Client: A tryptophan on one of the target's strands sits in the binding site, among many other nonpolar side chains. The target is a cystatin domain-containing protein from Coffea, and I have a 63-residue minibinder to set against it.

The target sequence is: MAAVVANPHINISEITANMKAEGVQSPEIEAIVKALSDDTIWNTIEGFKGKDMSTQEKMINNMVAGGHLPQVGVPLPTPVNPTDPHVISVAKFAVAKYNDKHGTKLVFNRVNGGLQWKIVIGTLYILVLATQDSKGTYTDYAVVFETFLGQKYLFWYKH

The starting design is: EEEEEEEEEEDEQRRKRFYIVLYRILIRLLQAFIRQNNPSGEQLRAIQFQIRVLRRRIRRLQQ

This is the structural model for those sequences.
């Protein structure tokens, strides 16, 4: 069963090393960052703010409405569970990484909402977070990619 | 009633734009993996299949 942990069909360790070596200047990372600068994503995520889980599910279901496409090969996005310990660990990674890069002391408070989207090479998380420091409280936004082996990369953070 | 119809159309356009952006992000991740790792035949086929599905979903949203 050790071979199952290594995921013999997908070389996750090689992806992790290559993405890390490319840095934020790679053309593919730059294209992703440019796409995330579009207000459409943030307008949609702002719509989750302050809504209960039932409403968020309805919004996600409306976003995936269409029902004619089979889910084979690419799962649909699912809302995160804000109290799931794994989602919280991804959020804490994002805040810690931002603090390290910018010399700030933001404290993670909670996940307000988000989406997760799994593909064969890992999971993309789009999270809305509550943070604070000595000056106040904030709503922050993070995009994290987690490989199948659990390696995390902060693709984008807005404070 | 006319105002309600406008709100529904704006919501639909926001949904379409949101999905198109997300699908493009996922396609870029899959393409970066191919370029950087030169995956094997089985891995390559799985990745290419996901790219095709995502491109088809984008095309449907742009109709």
């Amino acid at each position: 069963m050790a071979a199952v942990v290594a995921n013999p069909h997908i070389n996750i360790s090689e992806i992790t090393a290559n993405m890390k070596a490319e840095g934020v200047q790679s053309p593919e990372i730059e294209a992703i960052v440019k796409a995330l600068s579009d207000d459409t994503i943030w307008n949609t995520i702002e719509g989750f703010k302050g809504k209960d889980m039932s409403t968020q599910e309805k919004m996600i279901n409306n976003m995936v409405a269409g029902g004619h496409l089979p889910q084979v090969g690419v799962p649909l996005p699912t809302p995160v569970n804000p109290t799931d310990p794994h989602v919280i660990s991804v959020a804490k990674f994002a805040v810690a990484k931002y603090n390290d890069k910018h010399g700030t002391k933001l404290v993670f408070n909670r996940v307000n909402g988000g989406l997760q989207w799994k593909i064969v090479i890992g999971t993309l998380y789009i999270l809305v977070l509550a943070t604070q420091d000595s000056k106040g409280t904030y709503t922050d936004y993070a995009v994290v990619f987690e490989t199948f082996l659990g390696q995390k990369y902060l693709f984008w953070y807005k404070h | 009633e006319e105002e309600e119809e406008e709100e529904e159309e704006e919501d639909e356009q926001r949904r379409k734009r949101f999905y198109i952006v997300l699908y493009r992000i996922l396609i870029r991740l899959l393409q970066a993996f191919i370029r950087q790792n030169n995956p094997s035949g089985e891995q390559l086929r799985a990745i290419q299949f996901q790219i095709r599905v995502l491109r088809r979903r984008i095309r449907r949203l742009q109709q």

Consultant: That tryptophan is Trp117. The binder's first helix lies across it, while the second meets the target's loops around Val74 and Val120. All the structures and binding outcomes here come from computed models of the complex, with nothing measured.

Client: The first step is Q50E. Is weaker binding predicted than with the starting design?

Consultant: No, comparable binding is predicted. Gln50, on the binder's second helix, hydrogen-bonds to the target's backbone at Gly73 and Val120. Glutamate keeps the Val120 bond and its own packing but loses the Gly73 bond, perhaps because a carboxylate has no hydrogen to donate. The starting design remains the running best.

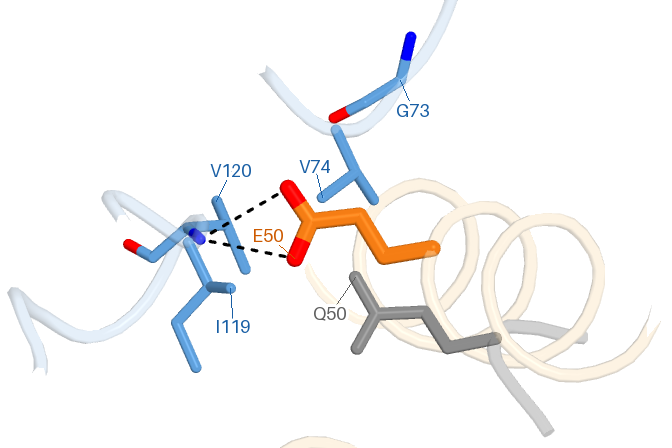
Q50E near target Gly73 and Val120, with the old side chain gray, the new one orange and target residues blue. Dashes in these pictures mark polar contacts in a single prediction; a bond that most other predictions lack is treated as absent in the text.

Client: I need a binder at least as good as the running best. Does L30V clear that bar?

Consultant: No, it is predicted to fall far short. Leu30, on the binder's first helix, rests against target Ile119, and with valine no reliable complex emerges. A shorter side chain that branches next to the backbone may both reach less well and suit the helix less.

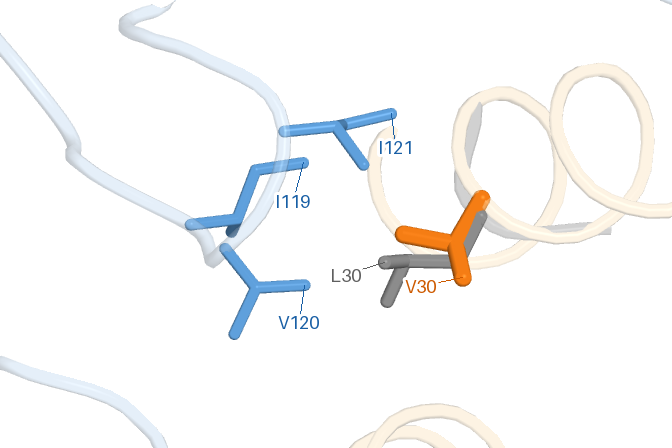
L30V beside target Ile119, Val120 and Ile121.

Client: Is N37P deleterious to binding?

Consultant: Yes, it is predicted to be deleterious. The binder's Asn37 touches target Ile15, whereas proline finds no lasting partner, and binder Phe49 also leaves target Val72. Proline lacks a backbone amide hydrogen and may distort the end of the first helix.

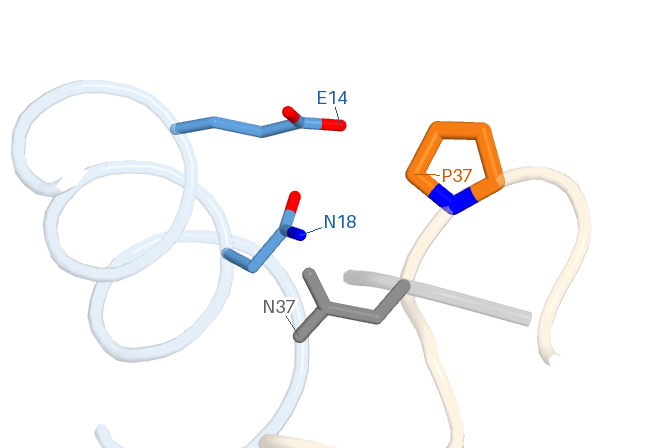
N37P near target Glu14 and Asn18.

Client: Does L22M impair binding?

Consultant: No, it improves predicted binding and becomes the running best. The binder's Leu22 lies against target Trp117 and Ile126, and methionine keeps both while adding Leu124. Its longer, flexible chain probably follows this nonpolar surface better. The binder also shifts, giving up several contacts with target Val74.

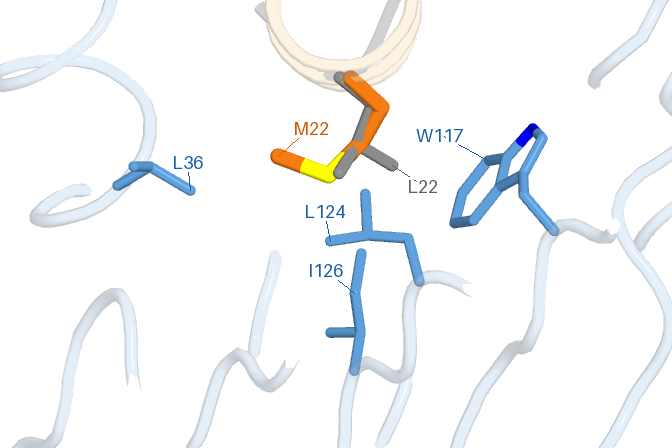
L22M against target Trp117, Leu124 and Ile126.

Client: Is S40Y with Q50L expected to bind less well than the running best?

Consultant: Yes, much weaker binding is predicted, with no dependable placement on the target. The binder's Ser40 is a loop residue without a stable target contact, while leucine cannot make Gln50's hydrogen bonds. Their loss is a plausible cause, but the two substitutions cannot be separated.

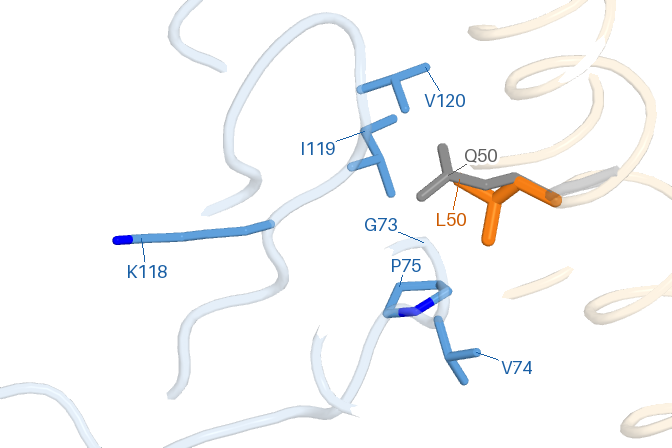
Q50L near target Gly73, Ile119 and Val120.

Client: Is R14Q at least as good as the running best?

Consultant: Yes, it is predicted to match it, though it is not carried forward. The binder's Arg14 leans on target Thr40, which glutamine only grazes, and binder Phe18 trades target Ile126 for Leu115. The Thr40 contact seems to matter little.

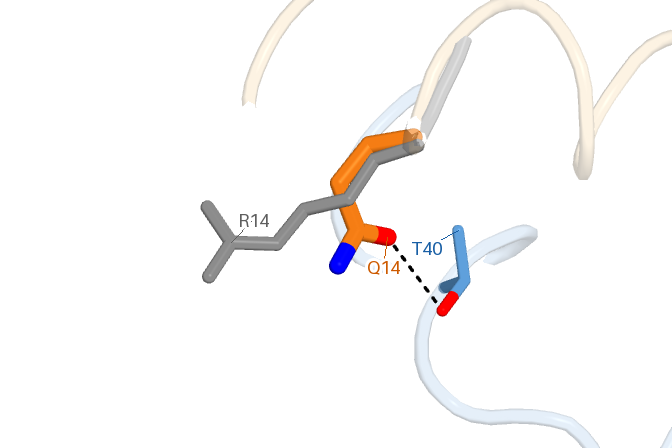
R14Q beside target Thr40.

Client: Is L26I deleterious?

Consultant: Yes, severely so in the predictions. The binder's Leu26 nestles among target Trp117, Ile119 and Leu124, and the isoleucine variant has no convincing bound arrangement. The two residues are isomers, so shape is the likely issue: isoleucine branches closer to the backbone.

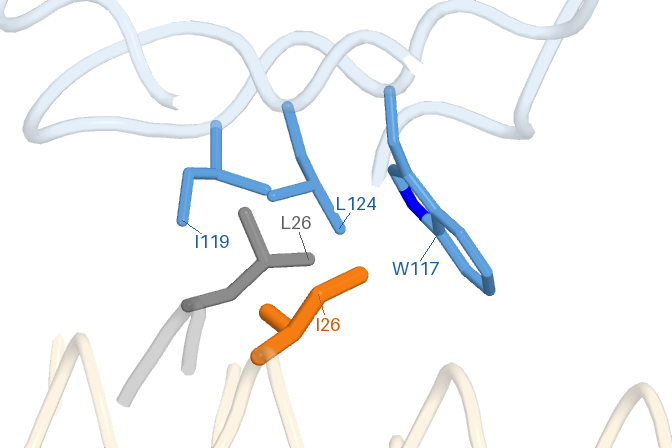
L26I among target Trp117, Ile119 and Leu124.

Client: Does Q50E impair binding now that the binder carries Met22?

Consultant: Yes, predicted binding is impaired. Glutamate again keeps the bond to target Val120 and loses the one to Gly73. This time the shift also parts binder Phe33 from target Phe148 and binder Ile47 from target Ile121. A substitution tolerated in one design can be costly in a close relative.

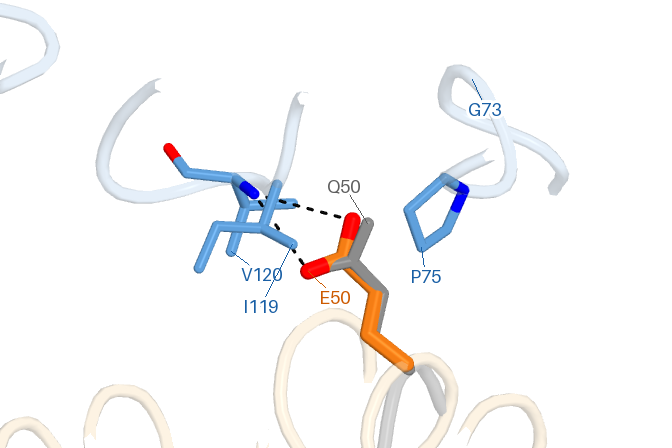
Q50E near target Gly73, Pro75, Ile119 and Val120.

Client: Does L29K clear the bar set by the running best?

Consultant: No, it is expected to fall far short, and no trustworthy complex is found. The binder's Leu29 sits against target Phe145 and Phe155. Lysine would probably bury a charge on this aromatic patch with nothing to balance it.

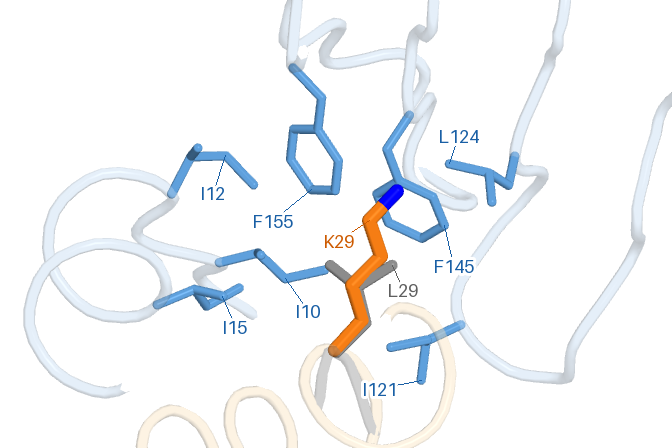
L29K near target Leu124, Phe145 and Phe155.

Client: Is Q50F deleterious to binding?

Consultant: Yes, it is predicted to be strongly deleterious, leaving the binder without a clear placement. Phenylalanine cannot replace glutamine's hydrogen bonds to target Gly73 and Val120, and its ring may crowd those loops.

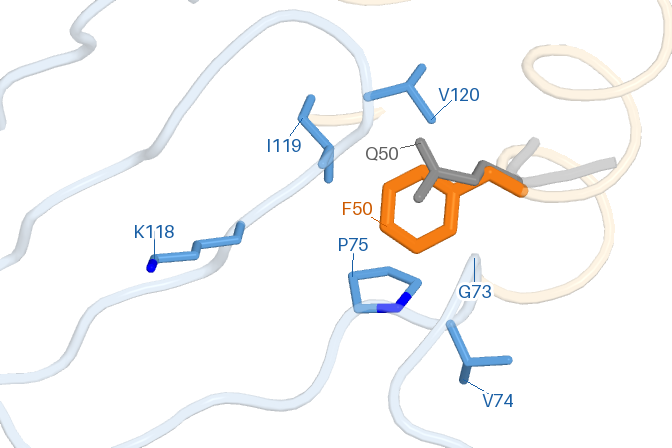
Q50F near target Gly73, Val74 and Val120.

Client: Does L29I combined with Q50V impair binding?

Consultant: Yes, modelled binding is greatly impaired, with no credible complex. Isoleucine reshapes the side chain facing target Phe145 and Phe155, and valine removes the amide that bonds to the target's backbone. Both branch near the binder's backbone, and either could be responsible.

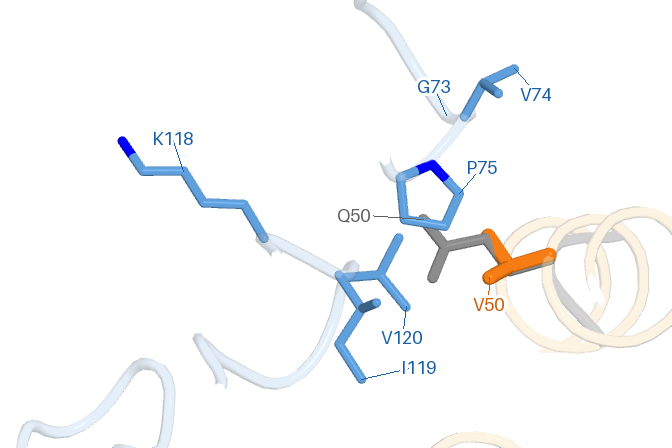
Q50V near target Gly73, Ile119 and Val120.

Client: Is weaker binding expected from V21M?

Consultant: Yes, far weaker binding is predicted. The binder's Val21 fits against Ile32 and Ala35 on a target helix, but methionine holds neither. The binder moves, and its Phe18 and Met22 lose target Ile126, which suggests too little room for a long side chain.

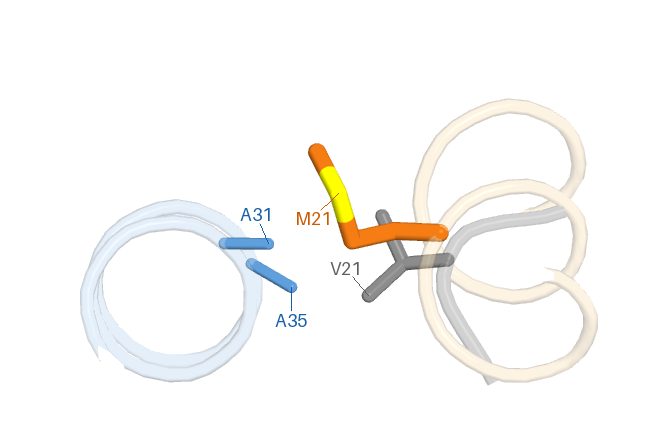
V21M beside target Ala31 and Ala35.

Client: I need to match the running best at least. Does R14Y manage that?

Consultant: No, it is predicted to fall short. Tyrosine touches target Thr40 just as arginine does, and the binder even gains contacts elsewhere, so the contacts do not explain this result.

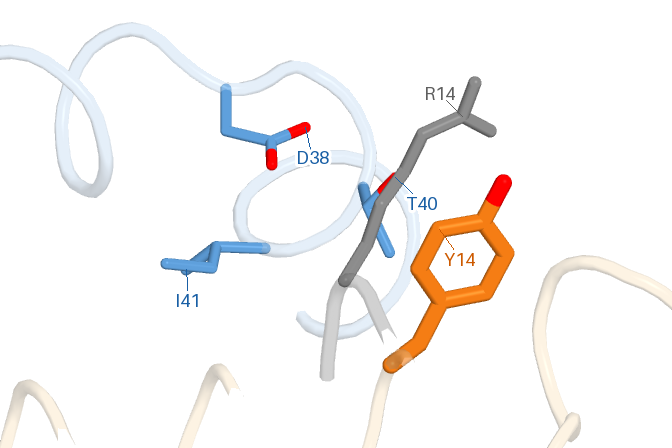
R14Y near target Asp38, Thr40 and Ile41.

Client: Is Y19F deleterious?

Consultant: No, it is predicted to be advantageous, and it joins L22M in the running best. Like tyrosine, the binder's Phe19 meets target Met63, Val64 and Trp117, but it exchanges Pro77 for Ile41 and Leu115. Dropping the hydroxyl probably lets the ring settle among these nonpolar groups. Binder Arg14 also gains a salt bridge to target Asp38.

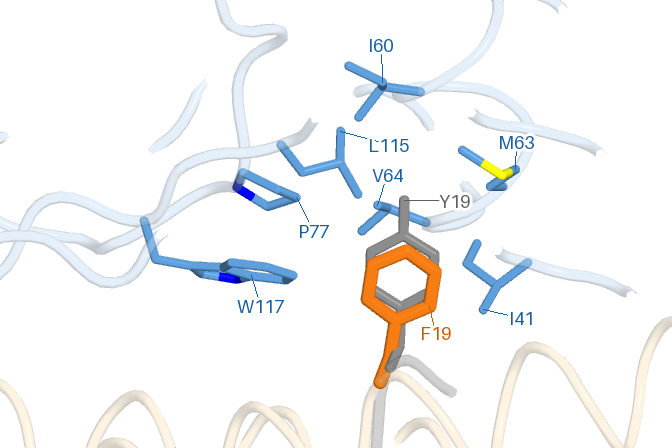
Y19F among target Ile41, Met63, Val64, Leu115 and Trp117.

Client: Does V21N with R57W impair binding?

Consultant: Yes, computed binding is impaired. The binder's Asn21 touches target Ala31 in place of Ile32 and Ala35. Binder Arg57 lies along target Val74 and Leu76 and hydrogen-bonds to the Pro75 backbone, whereas tryptophan moves to Val64 and Leu69 without that bond. Either a polar group on a nonpolar patch or the lost loop contacts could account for it.

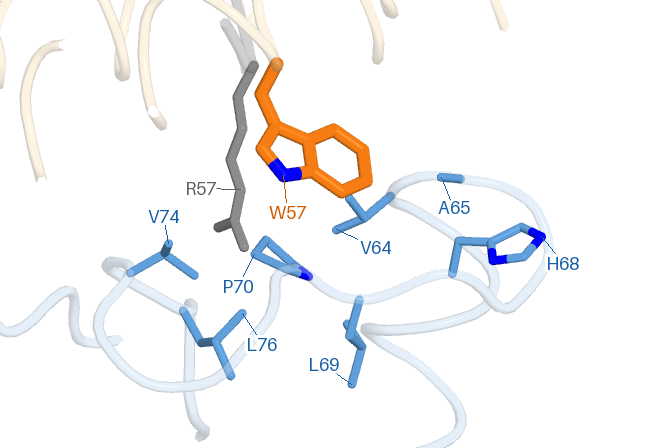
R57W near target Val64, Leu69, Val74 and Leu76.

Client: Is I25W with L26F expected to bind less well than the running best?

Consultant: No, it is predicted to bind better, and both substitutions are carried forward. The binder's Trp25 keeps isoleucine's contacts with target Leu124 and Phe155 and adds Ile32 and Val143. Binder Phe26 retains target Trp117, Ile119 and Leu124. Elsewhere, binder Tyr23 gains a hydrogen bond to the backbone of target Pro75, while binder Arg14 loses its salt bridge. The larger rings plausibly fill the site more fully, though neither can be credited alone.

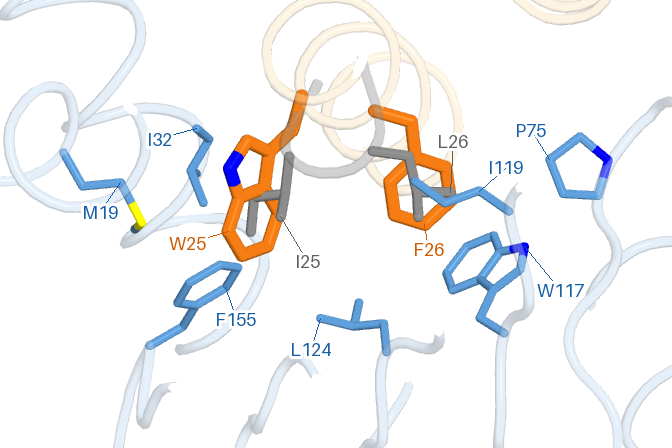
I25W and L26F against target Ile32, Trp117, Ile119, Leu124 and Phe155.

Client: Does R28E with Q36N at least equal that running best?

Consultant: No, it is predicted to fall short. The binder's Arg28 forms a salt bridge with the target's Glu28, and glutamate loses that contact, probably through repulsion. Binder Gln36 hydrogen-bonds to target Glu14, but in the shifted complex asparagine bonds to the backbone of target Ile60 instead. Each substitution's share is unknown.

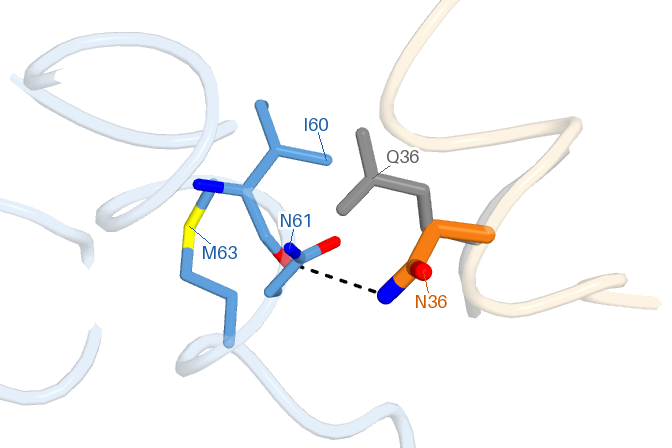
Q36N near target Ile60, Asn61 and Met63.

Client: Is R57K deleterious to binding?

Consultant: Yes, the predicted loss is large. The binder's Arg57 rests on target Val74, while lysine makes no persistent contact. As the binder shifts, its Val21 leaves target Ala35 and its Trp25 leaves target Leu124. The charge is unchanged, so arginine's reach or flat tip seems to matter.

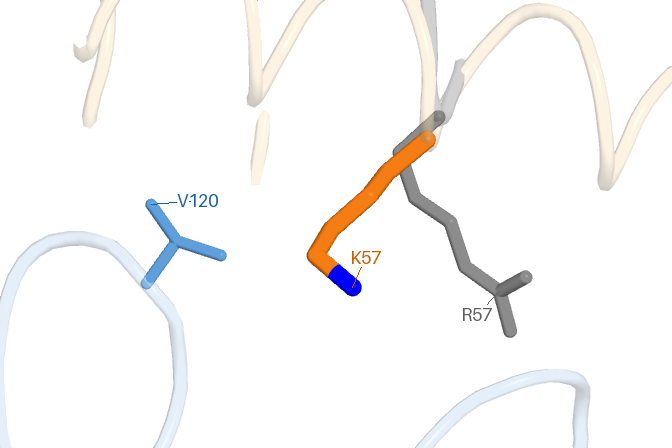
R57K with target Val120.

Client: Does F33K with Q50N impair binding?

Consultant: Yes, predicted binding is severely impaired, and no well-defined complex remains. The binder's Phe33 sits among target Ile10, Ile121 and Phe148, an unlikely home for lysine. Asparagine keeps the amide of binder Gln50 but may not reach the backbone of target Val120. Either or both could be the cause.

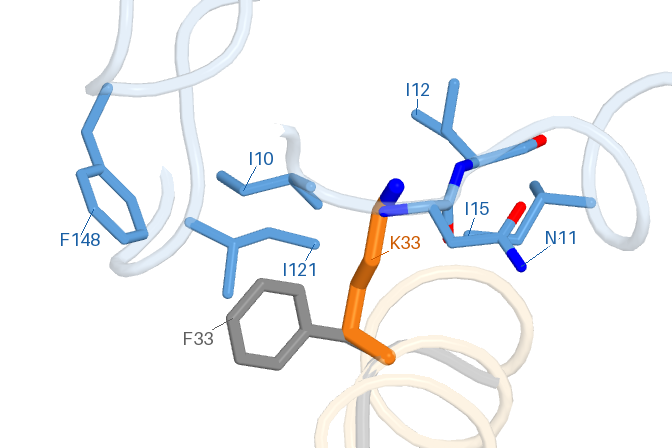
F33K near target Ile10, Ile121 and Phe148.

Client: Which design is best overall?

Consultant: The one carrying Y19F, L22M, I25W and L26F. It is predicted to bind far better than the starting design, and its interface is modelled with confidence.

Its sequence is: EEEEEEEEEEDEQRRKRFFIVMYRWFIRLLQAFIRQNNPSGEQLRAIQFQIRVLRRRIRRLQQ

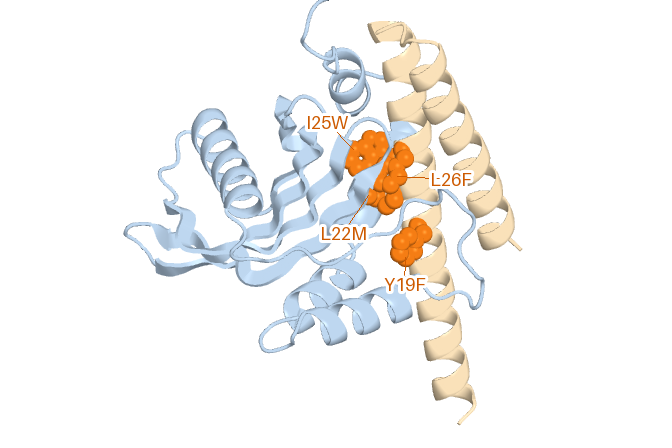
The whole final complex, with the target pale blue, the binder pale orange and the side chains that differ from the start as orange spheres.

Client: What does this target want from a binder?

Consultant: The predictions favor a broad nonpolar face on the first helix, covering the target's Trp117, Ile119, Leu124 and Phe155. On the binder, that means phenylalanine at 19, flexible methionine at 22, and tryptophan and phenylalanine together at 25 and 26. Around these they favor compact valine at 21 and leucines at 29 and 30. Toward the edges they favor Asn37, Gln50 for hydrogen bonding to the target's backbone, and Arg57 along the target's Val74 loop. The binder's Phe33, Arg28 and Gln36 also look worth keeping, though that evidence comes only from paired substitutions.

The predictions disfavor branching next to the backbone at 26 or 30, a long side chain at 21, lysine at 29 or 57, tyrosine at 14, proline at 37 and a nonpolar residue at 50. Added bulk appears to help where the target's strands offer room and a nonpolar surface to cover.